Client: My target is a putative lipoprotein from Carnobacterium, possibly just one domain of it. Its site combines helices, loops and strands.

The target sequence is MKKRIVYSVLVSLAFVLTSCGTPEKKKTAETKTAEANESSQIRIDTPYLPKPGSIKVAGENVAIGDIDFSIKKVSKLDGVNGTKLAFIQYKVTNNTQQKNRPSEFWYRYVRVTQDSNIPLTVGALPFEEKENKNGKLVKKANRFLEKEQTTDGAVLYVLENDSDVKITYLDTDYQEISSQNYSLD

My 63-residue starting minibinder is DDDDDDDEEYYMELYRDIKSLAKQIKKSTPSSKPNLLQYAKNMASSLPPEYASEFLKLIDKAQ

A model of the two together, with the target as the first chain:
Amino acid sequence: MKKRIVYSVLVSLAFVLTSCGTPEKKKTAETKTAEANESSQIRIDTPYLPKPGSIKVAGENVAIGDIDFSIKKVSKLDGVNGTKLAFIQYKVTNNTQQKNRPSEFWYRYVRVTQDSNIPLTVGALPFEEKENKNGKLVKKANRFLEKEQTTDGAVLYVLENDSDVKITYLDTDYQEISSQNYSLD
Amino acid sequence: DDDDDDDEEYYMELYRDIKSLAKQIKKSTPSSKPNLLQYAKNMASSLPPEYASEFLKLIDKAQ
Repeated sequence: MKKRIVYSVLVSLAFVLTSCGTPEKKKTAETKTAEANESSQIRIDTPYLPKPGSIKVAGENVAIGDIDFSIKKVSKLDGVNGTKLAFIQYKVTNNTQQKNRPSEFWYRYVRVTQDSNIPLTVGALPFEEKENKNGKLVKKANRFLEKEQTTDGAVLYVLENDSDVKITYLDTDYQEISSQNYSLD
Repeated sequence: DDDDDDDEEYYMELYRDIKSLAKQIKKSTPSSKPNLLQYAKNMASSLPPEYASEFLKLIDKAQ
């Protein structure tokens, strides 16, 4: 019986395993609602959605709607199980009307690759590194950032080799806006 | 307490967000799904292993 194998198809194939709810036909219209100002209340299950055309990139500055990221450093760290990690540090400001986790918007609209153009796997720090300054940056990226507040954060990706890291920014239709290469520290 | 990781509250918020994310992944388009899956893996890494395993099974079924 191969049902588990269907789940374990390569990451790329799992993306297209559209079991039921992705065809835009019946439910596509519901996603683009600017849901009256009621959605400006803090509702955890109603994510902030940037409007089309509101994702902008200028150098190291990336606006994802009203959430502003500024890339501060891209470097290499040791990860679990002998892996090497790209460590992307940023400053982020939440100018939306609700609290948001910075990492949600980074992962939704940013793709990180190397020379193969396959999205890099999300990385993890060893246990003993999770409470040092690097681990705390990763934690802050995953905690809620209140409206109008700024914090430092970071994200981690597993490196496949020593090639440059390419950071690609996507619009709300997931089409590339721009990309930048970073050599590793 | 070290980082105000007041673990119980943070953990419960994260776990509830993970369930909401699974619903979003199920309804996602092929173009958005890979990025949502990466966010899901990132959130799961913040959970105790037994809960992360259960959440990842939910994510796999939602794809």

Consultant: The binder's first two helices form the interface, the second lying along target Tyr107 and Arg108. All structures and binding effects here are a model's presumably reasonable guesses, not measurements.

Client: Taking that binder as the working design, what about serine 32 to tyrosine, asparagine 35 to isoleucine and asparagine 42 to glutamine?

Consultant: Predicted affinity is far lower, with no reliable pose. Binder Asn35 originally hydrogen-bonds to the target backbone around Arg108, which isoleucine's side chain cannot do. Longer glutamine may also fit poorly where Asn42 bonds to target Ser103 and Asn142.

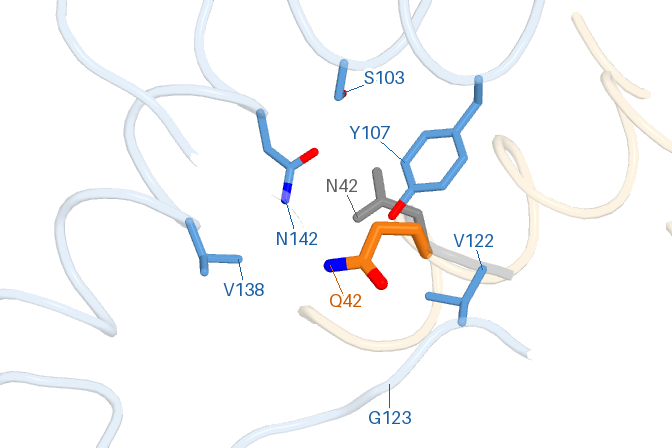
Asparagine 42 to glutamine, overlaid near target Ser103 and Asn142, with old side chains gray, new ones orange and target residues blue. Here and below, any dashes link polar atoms that lie close in one sampled model; the text follows the consensus of the predictions, so the two can differ.

Client: And lysine 26 to arginine, lysine 33 to arginine and asparagine 42 to proline?

Consultant: This mutant is predicted to bind much more weakly, and its placement is uncertain. Neither lysine has a steady target contact, so I suspect proline, which removes Asn42's amide and tends to break helices.

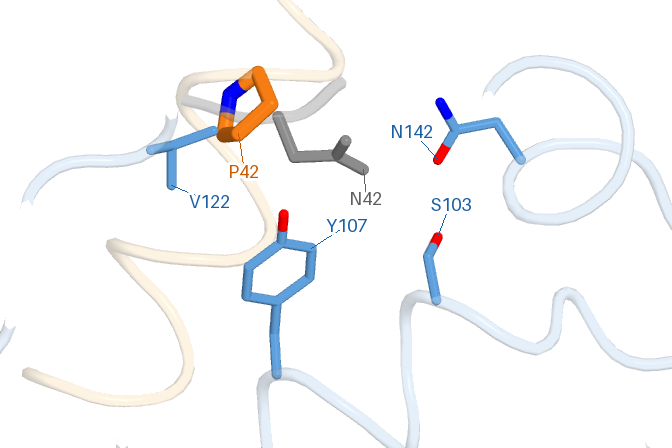
Asparagine 42 to proline, overlaid near target Ser103, Tyr107 and Asn142.

Client: Glutamate 13 to aspartate, glutamine 38 to valine and alanine 62 to glutamine?

Consultant: Predicted affinity decreases. Binder Asp13 still meets target Phe144, and position 62 stays clear. Val38 keeps target Tyr107 but loses glutamine's contact with Val122 and hydrogen bond to the Leu120 backbone, suggesting that reach and polarity matter here.

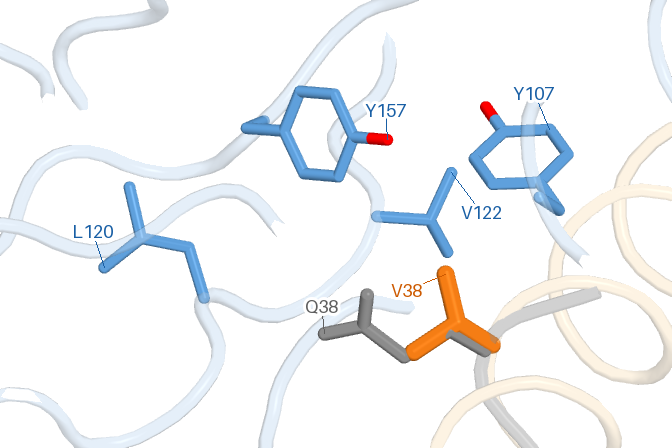
Glutamine 38 to valine, near target Tyr107, Leu120 and Val122.

Client: What about glutamate 13 to isoleucine, lysine 26 to glutamate and asparagine 35 to aspartate?

Consultant: Predicted affinity drops sharply, leaving no trustworthy pose. Aspartate cannot donate hydrogen bonds to target backbone carbonyls as binder Asn35 can, though the other swaps may contribute.

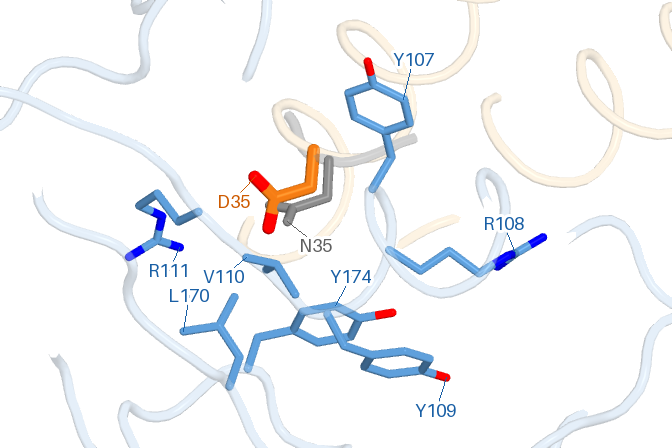
Asparagine 35 to aspartate, overlaid near target Tyr107, Arg108 and Val110.

Client: Aspartate 3 to tyrosine, glutamine 24 to lysine and serine 31 to glycine?

Consultant: The mutant is predicted to bind far more weakly. Binder position 24 trades a hydrogen bond with target Arg108 for a salt bridge with Glu104, while Tyr3 and Gly31 only graze the target. The pose shifts, perhaps at a cost: binder Asn35 and Asn42 lose their bonds to target Val110 and Ser103.

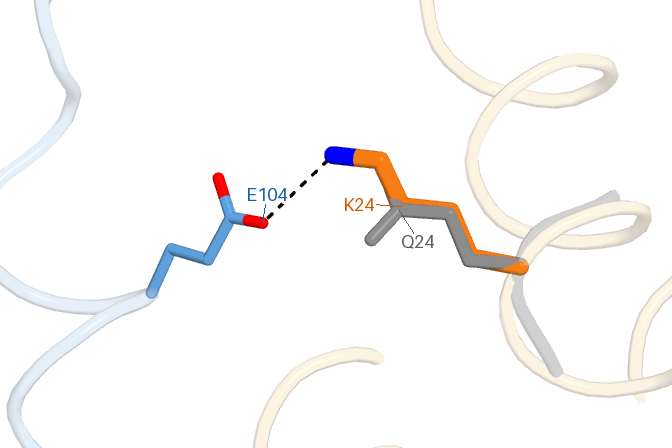
Glutamine 24 to lysine, beside target Glu104.

Client: How about arginine 16 to tyrosine, aspartate 17 to serine and asparagine 42 to aspartate?

Consultant: Predicted affinity is much lower, and the binder sits differently. Its position 17 gives up a salt bridge with target Arg101 for a hydrogen bond to Arg43. Binder Asp42 still touches target Tyr107 but no longer bonds to Ser103 or Asn142. Either loss could matter.

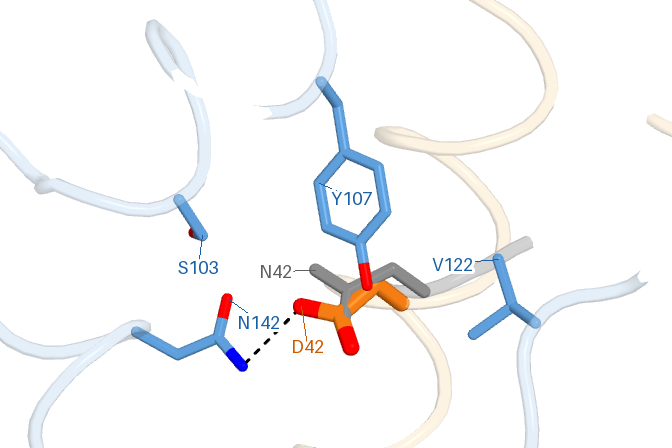
Asparagine 42 to aspartate, near target Ser103, Tyr107 and Asn142.

Client: Leucine 14 to methionine, arginine 16 to lysine and serine 28 to aspartate?

Consultant: Predicted affinity falls steeply, with no dependable pose. The contacts don't explain it: of the original residues, only Leu14 even brushes the target, at Arg101.

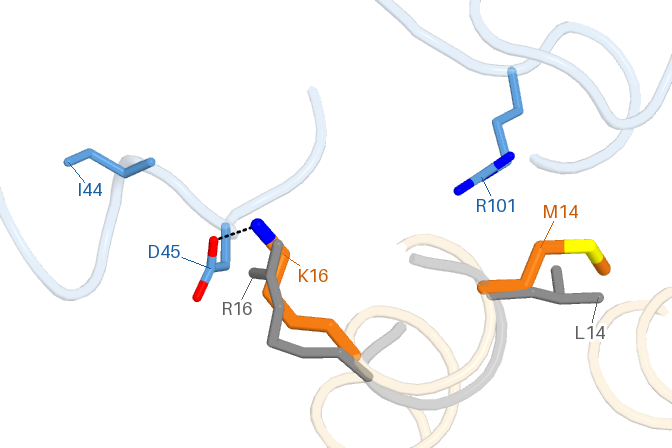
Leucine 14 to methionine and arginine 16 to lysine, with target Ile44, Asp45 and Arg101.

Client: Lysine 26 to glutamate, asparagine 35 to isoleucine and tyrosine 39 to arginine?

Consultant: This one is predicted to bind much more weakly, without a convincing placement. Binder Asn35's amide goes, as does the Tyr39 ring covering target Ser103, Glu104 and Tyr107. Flexible, charged arginine may replace that flat surface poorly.

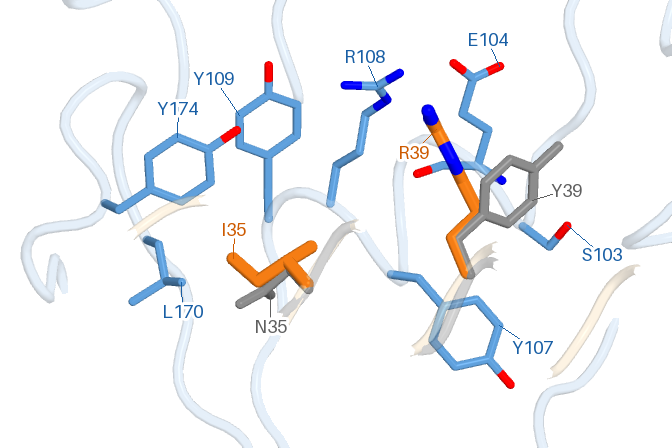
Tyrosine 39 to arginine and asparagine 35 to isoleucine, overlaid near target Glu104, Tyr107 and Arg108.

Client: Tyrosine 10 to phenylalanine, serine 32 to glutamate and serine 46 to valine?

Consultant: Predicted affinity increases greatly, making this the working design. Binder Phe10 extends tyrosine's contact with target Arg143 to Lys139 and Asn142. Where serine only skims target Asn142, Val46 rests against it and Val138. Binder Glu32 stays on target Tyr174. Added nonpolar packing probably helps, though no swap is isolated.

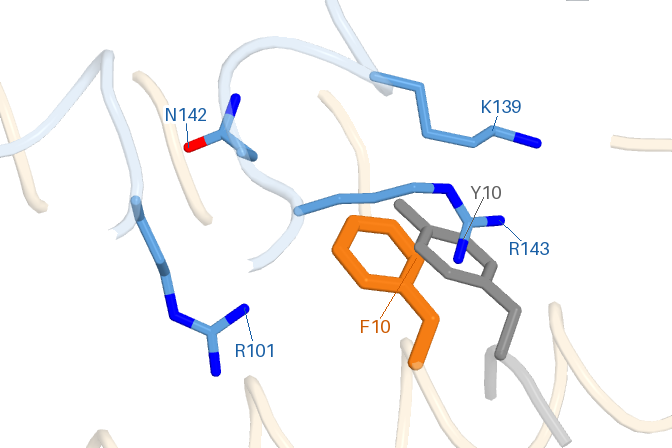
Tyrosine 10 to phenylalanine, near target Lys139, Asn142 and Arg143.

Client: Leucine 14 to phenylalanine, glutamine 24 to valine and leucine 36 to histidine?

Consultant: Predicted affinity is far lower. Binder Phe14 adds contact with target Asn142 and His36 stays against Arg108, but Val24 loses glutamine's hydrogen bond to Arg108. Binder Phe10 also leaves target Lys139, perhaps crowded by the new ring.

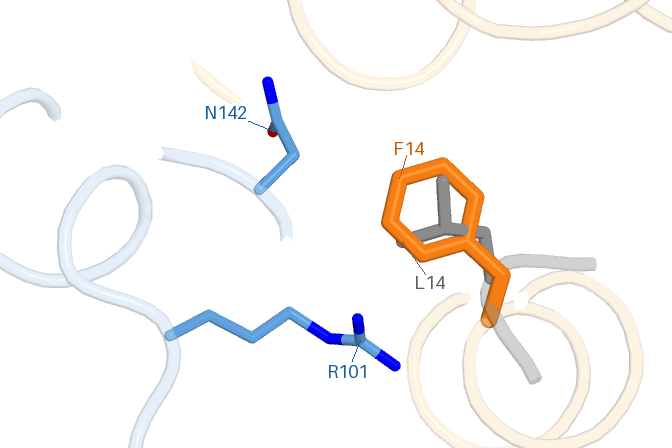
Leucine 14 to phenylalanine, near target Arg101 and Asn142.

Client: Leucine 36 to tryptophan, glutamine 38 to tryptophan and tyrosine 39 to arginine?

Consultant: The mutant is predicted to bind far more weakly, and no pose is credible. It replaces the side chains meeting target Arg108, Leu120 and Tyr107, and the tryptophans may be too bulky.

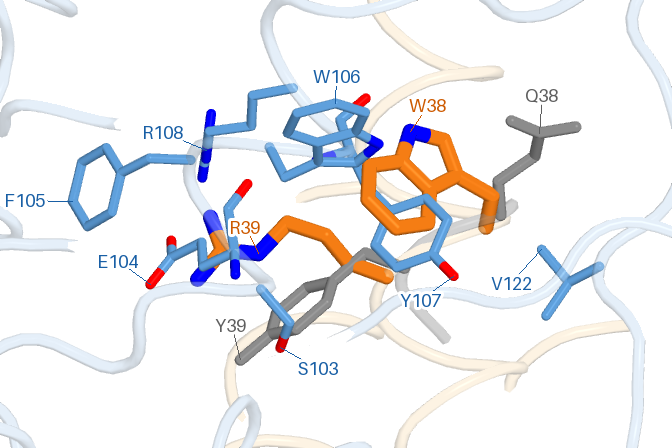
Glutamine 38 to tryptophan and tyrosine 39 to arginine, overlaid near target Glu104, Tyr107 and Val122.

Client: Proline 34 to leucine, asparagine 35 to tryptophan and asparagine 42 to serine?

Consultant: Predicted affinity is higher, so this becomes the working design. Binder Leu34 reaches target Arg111 and Pro119, where proline has no steady contact. Trp35 gives up asparagine's backbone bonds but spreads across target Glu104, Tyr107 and Arg108 and hydrogen-bonds to Tyr174, so broad packing can apparently compensate. Small Ser42 keeps the bond to target Asn142 and exchanges Ser103 for Tyr107.

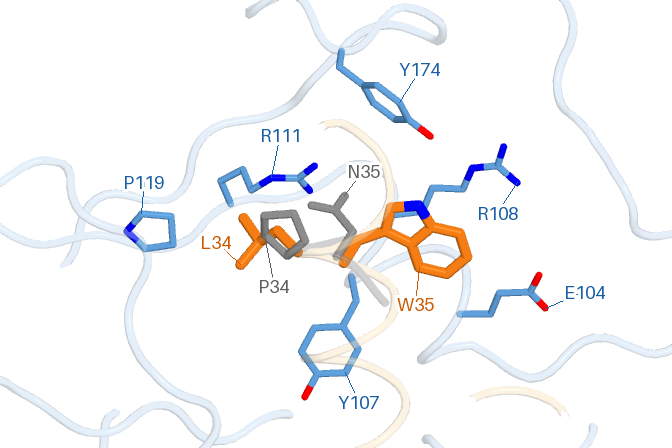
Asparagine 35 to tryptophan and proline 34 to leucine, near target Tyr107, Arg108, Arg111 and Pro119.

Client: Aspartate 4 to glutamate, aspartate 5 to glutamate and glutamate 13 to arginine?

Consultant: Predicted affinity is about the same, so the working design stands. Binder Arg13 loses glutamate's salt bridge with target Arg101 and nears the like-charged Lys99, but still touches Phe144. That bridge seems dispensable, and the new glutamates contribute little contact.

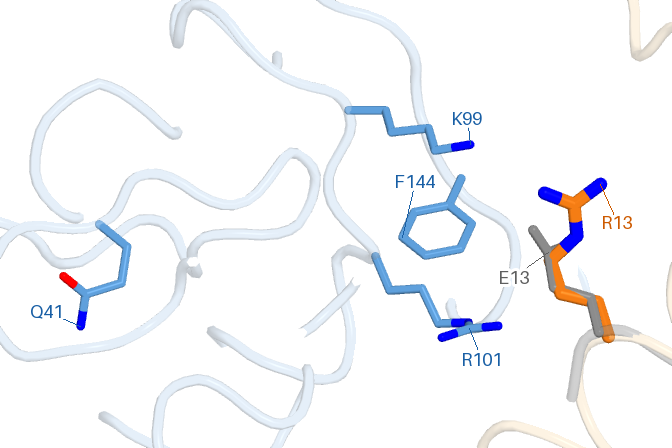
Glutamate 13 to arginine, near target Lys99, Arg101 and Phe144.

Client: Glutamate 8 to isoleucine, lysine 19 to glutamine and glutamate 50 to lysine?

Consultant: Predicted affinity hardly changes, and the swaps are dropped. None of these positions steadily touches the target, before or after.

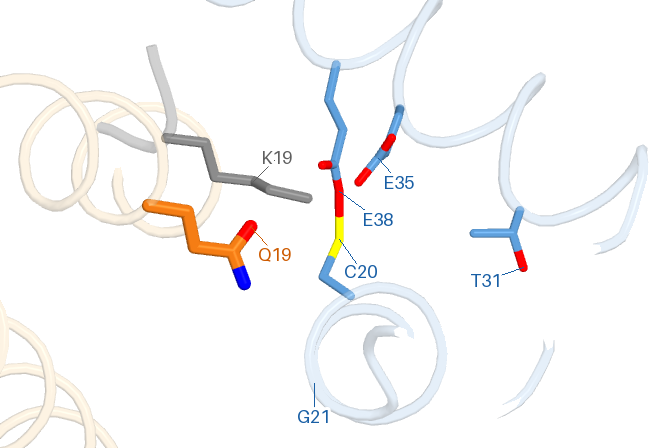
Lysine 19 to glutamine, with target Cys20, Glu35 and Glu38.

Client: Glutamate 13 to aspartate, aspartate 17 to proline and glutamate 54 to valine?

Consultant: This mutant is predicted to bind about as tightly, and is not kept. Binder Pro17 loses aspartate's salt bridge with target Arg101 and meets Asp45, while Asp13 keeps its own bridge to Arg101. New contacts with target Ile42 and Ile44 may offset the loss.

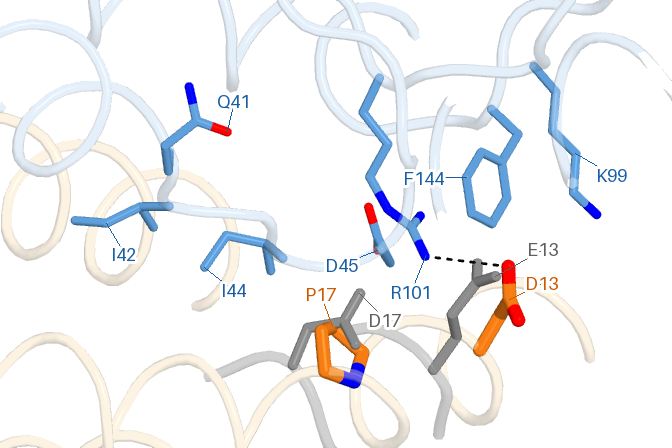
Glutamate 13 to aspartate and aspartate 17 to proline, near target Asp45, Arg101 and Phe144.

Client: Serine 31 to glycine, serine 45 to threonine and alanine 52 to glutamate?

Consultant: The mutant is predicted to bind more tightly and becomes the working design. Binder Glu52, in the third helix, forms a salt bridge with target Lys130 that alanine cannot, a plausible source of the gain. Thr45 preserves serine's contacts with target Ala124 and Lys130, while Gly31 loosens contact with Tyr174.

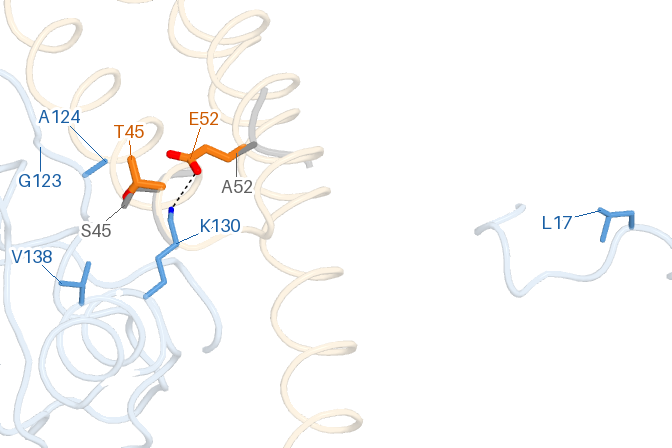
Serine 45 to threonine and alanine 52 to glutamate, near target Ala124 and Lys130.

Client: Leucine 14 to histidine, tyrosine 39 to threonine and leucine 47 to isoleucine?

Consultant: Predicted affinity decreases sharply. Binder Thr39 retains target Glu104 but loses Ser103 and Tyr107, probably for want of a ring. His14 settles against target Asn142 as binder Phe10 leaves it, and Ile47, like leucine, only grazes target Lys130.

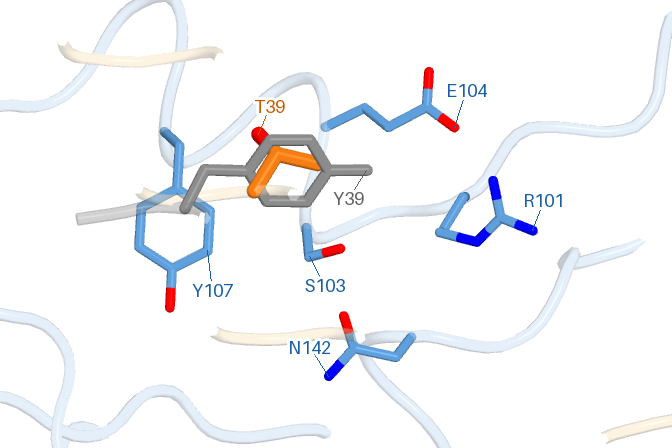
Tyrosine 39 to threonine, near target Ser103, Glu104 and Tyr107.

Client: Which design comes out best overall?

Consultant: The working design, carrying Phe10, Gly31, Glu32, Leu34, Trp35, Ser42, Thr45, Val46 and Glu52. It has a confident modelled interface and is predicted to bind far more tightly than the start.

Its sequence is DDDDDDDEEFYMELYRDIKSLAKQIKKSTPGEKLWLLQYAKSMATVLPPEYESEFLKLIDKAQ

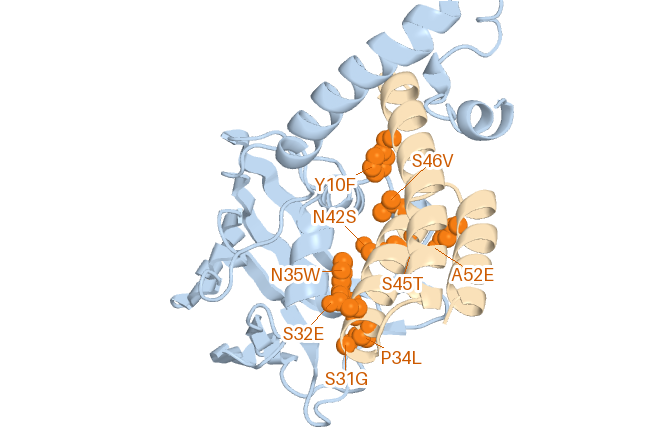
The final complex, with target pale blue, binder pale orange and changed side chains as orange spheres.

Client: What does this target want from a binder?

Consultant: The predictions favor aromatic rings at binder positions 35 and 39 over target Glu104 and Tyr107, glutamine at 38 reaching the Leu120 backbone, and a small, neutral hydrogen-bonding residue at 42. Around these, they favor nonpolar side chains: Phe10 and Val46 by target Lys139, and Leu34 by Pro119. Acidic residues suit the basic rim, notably binder Glu52 opposite target Lys130, though individual bridges to Arg101 seem expendable.

They disfavor replacing binder Leu14, Gln38 or Tyr39, isoleucine or aspartate at 35, and proline, glutamine or aspartate at 42. Since every swap comes with others, each preference remains an inference.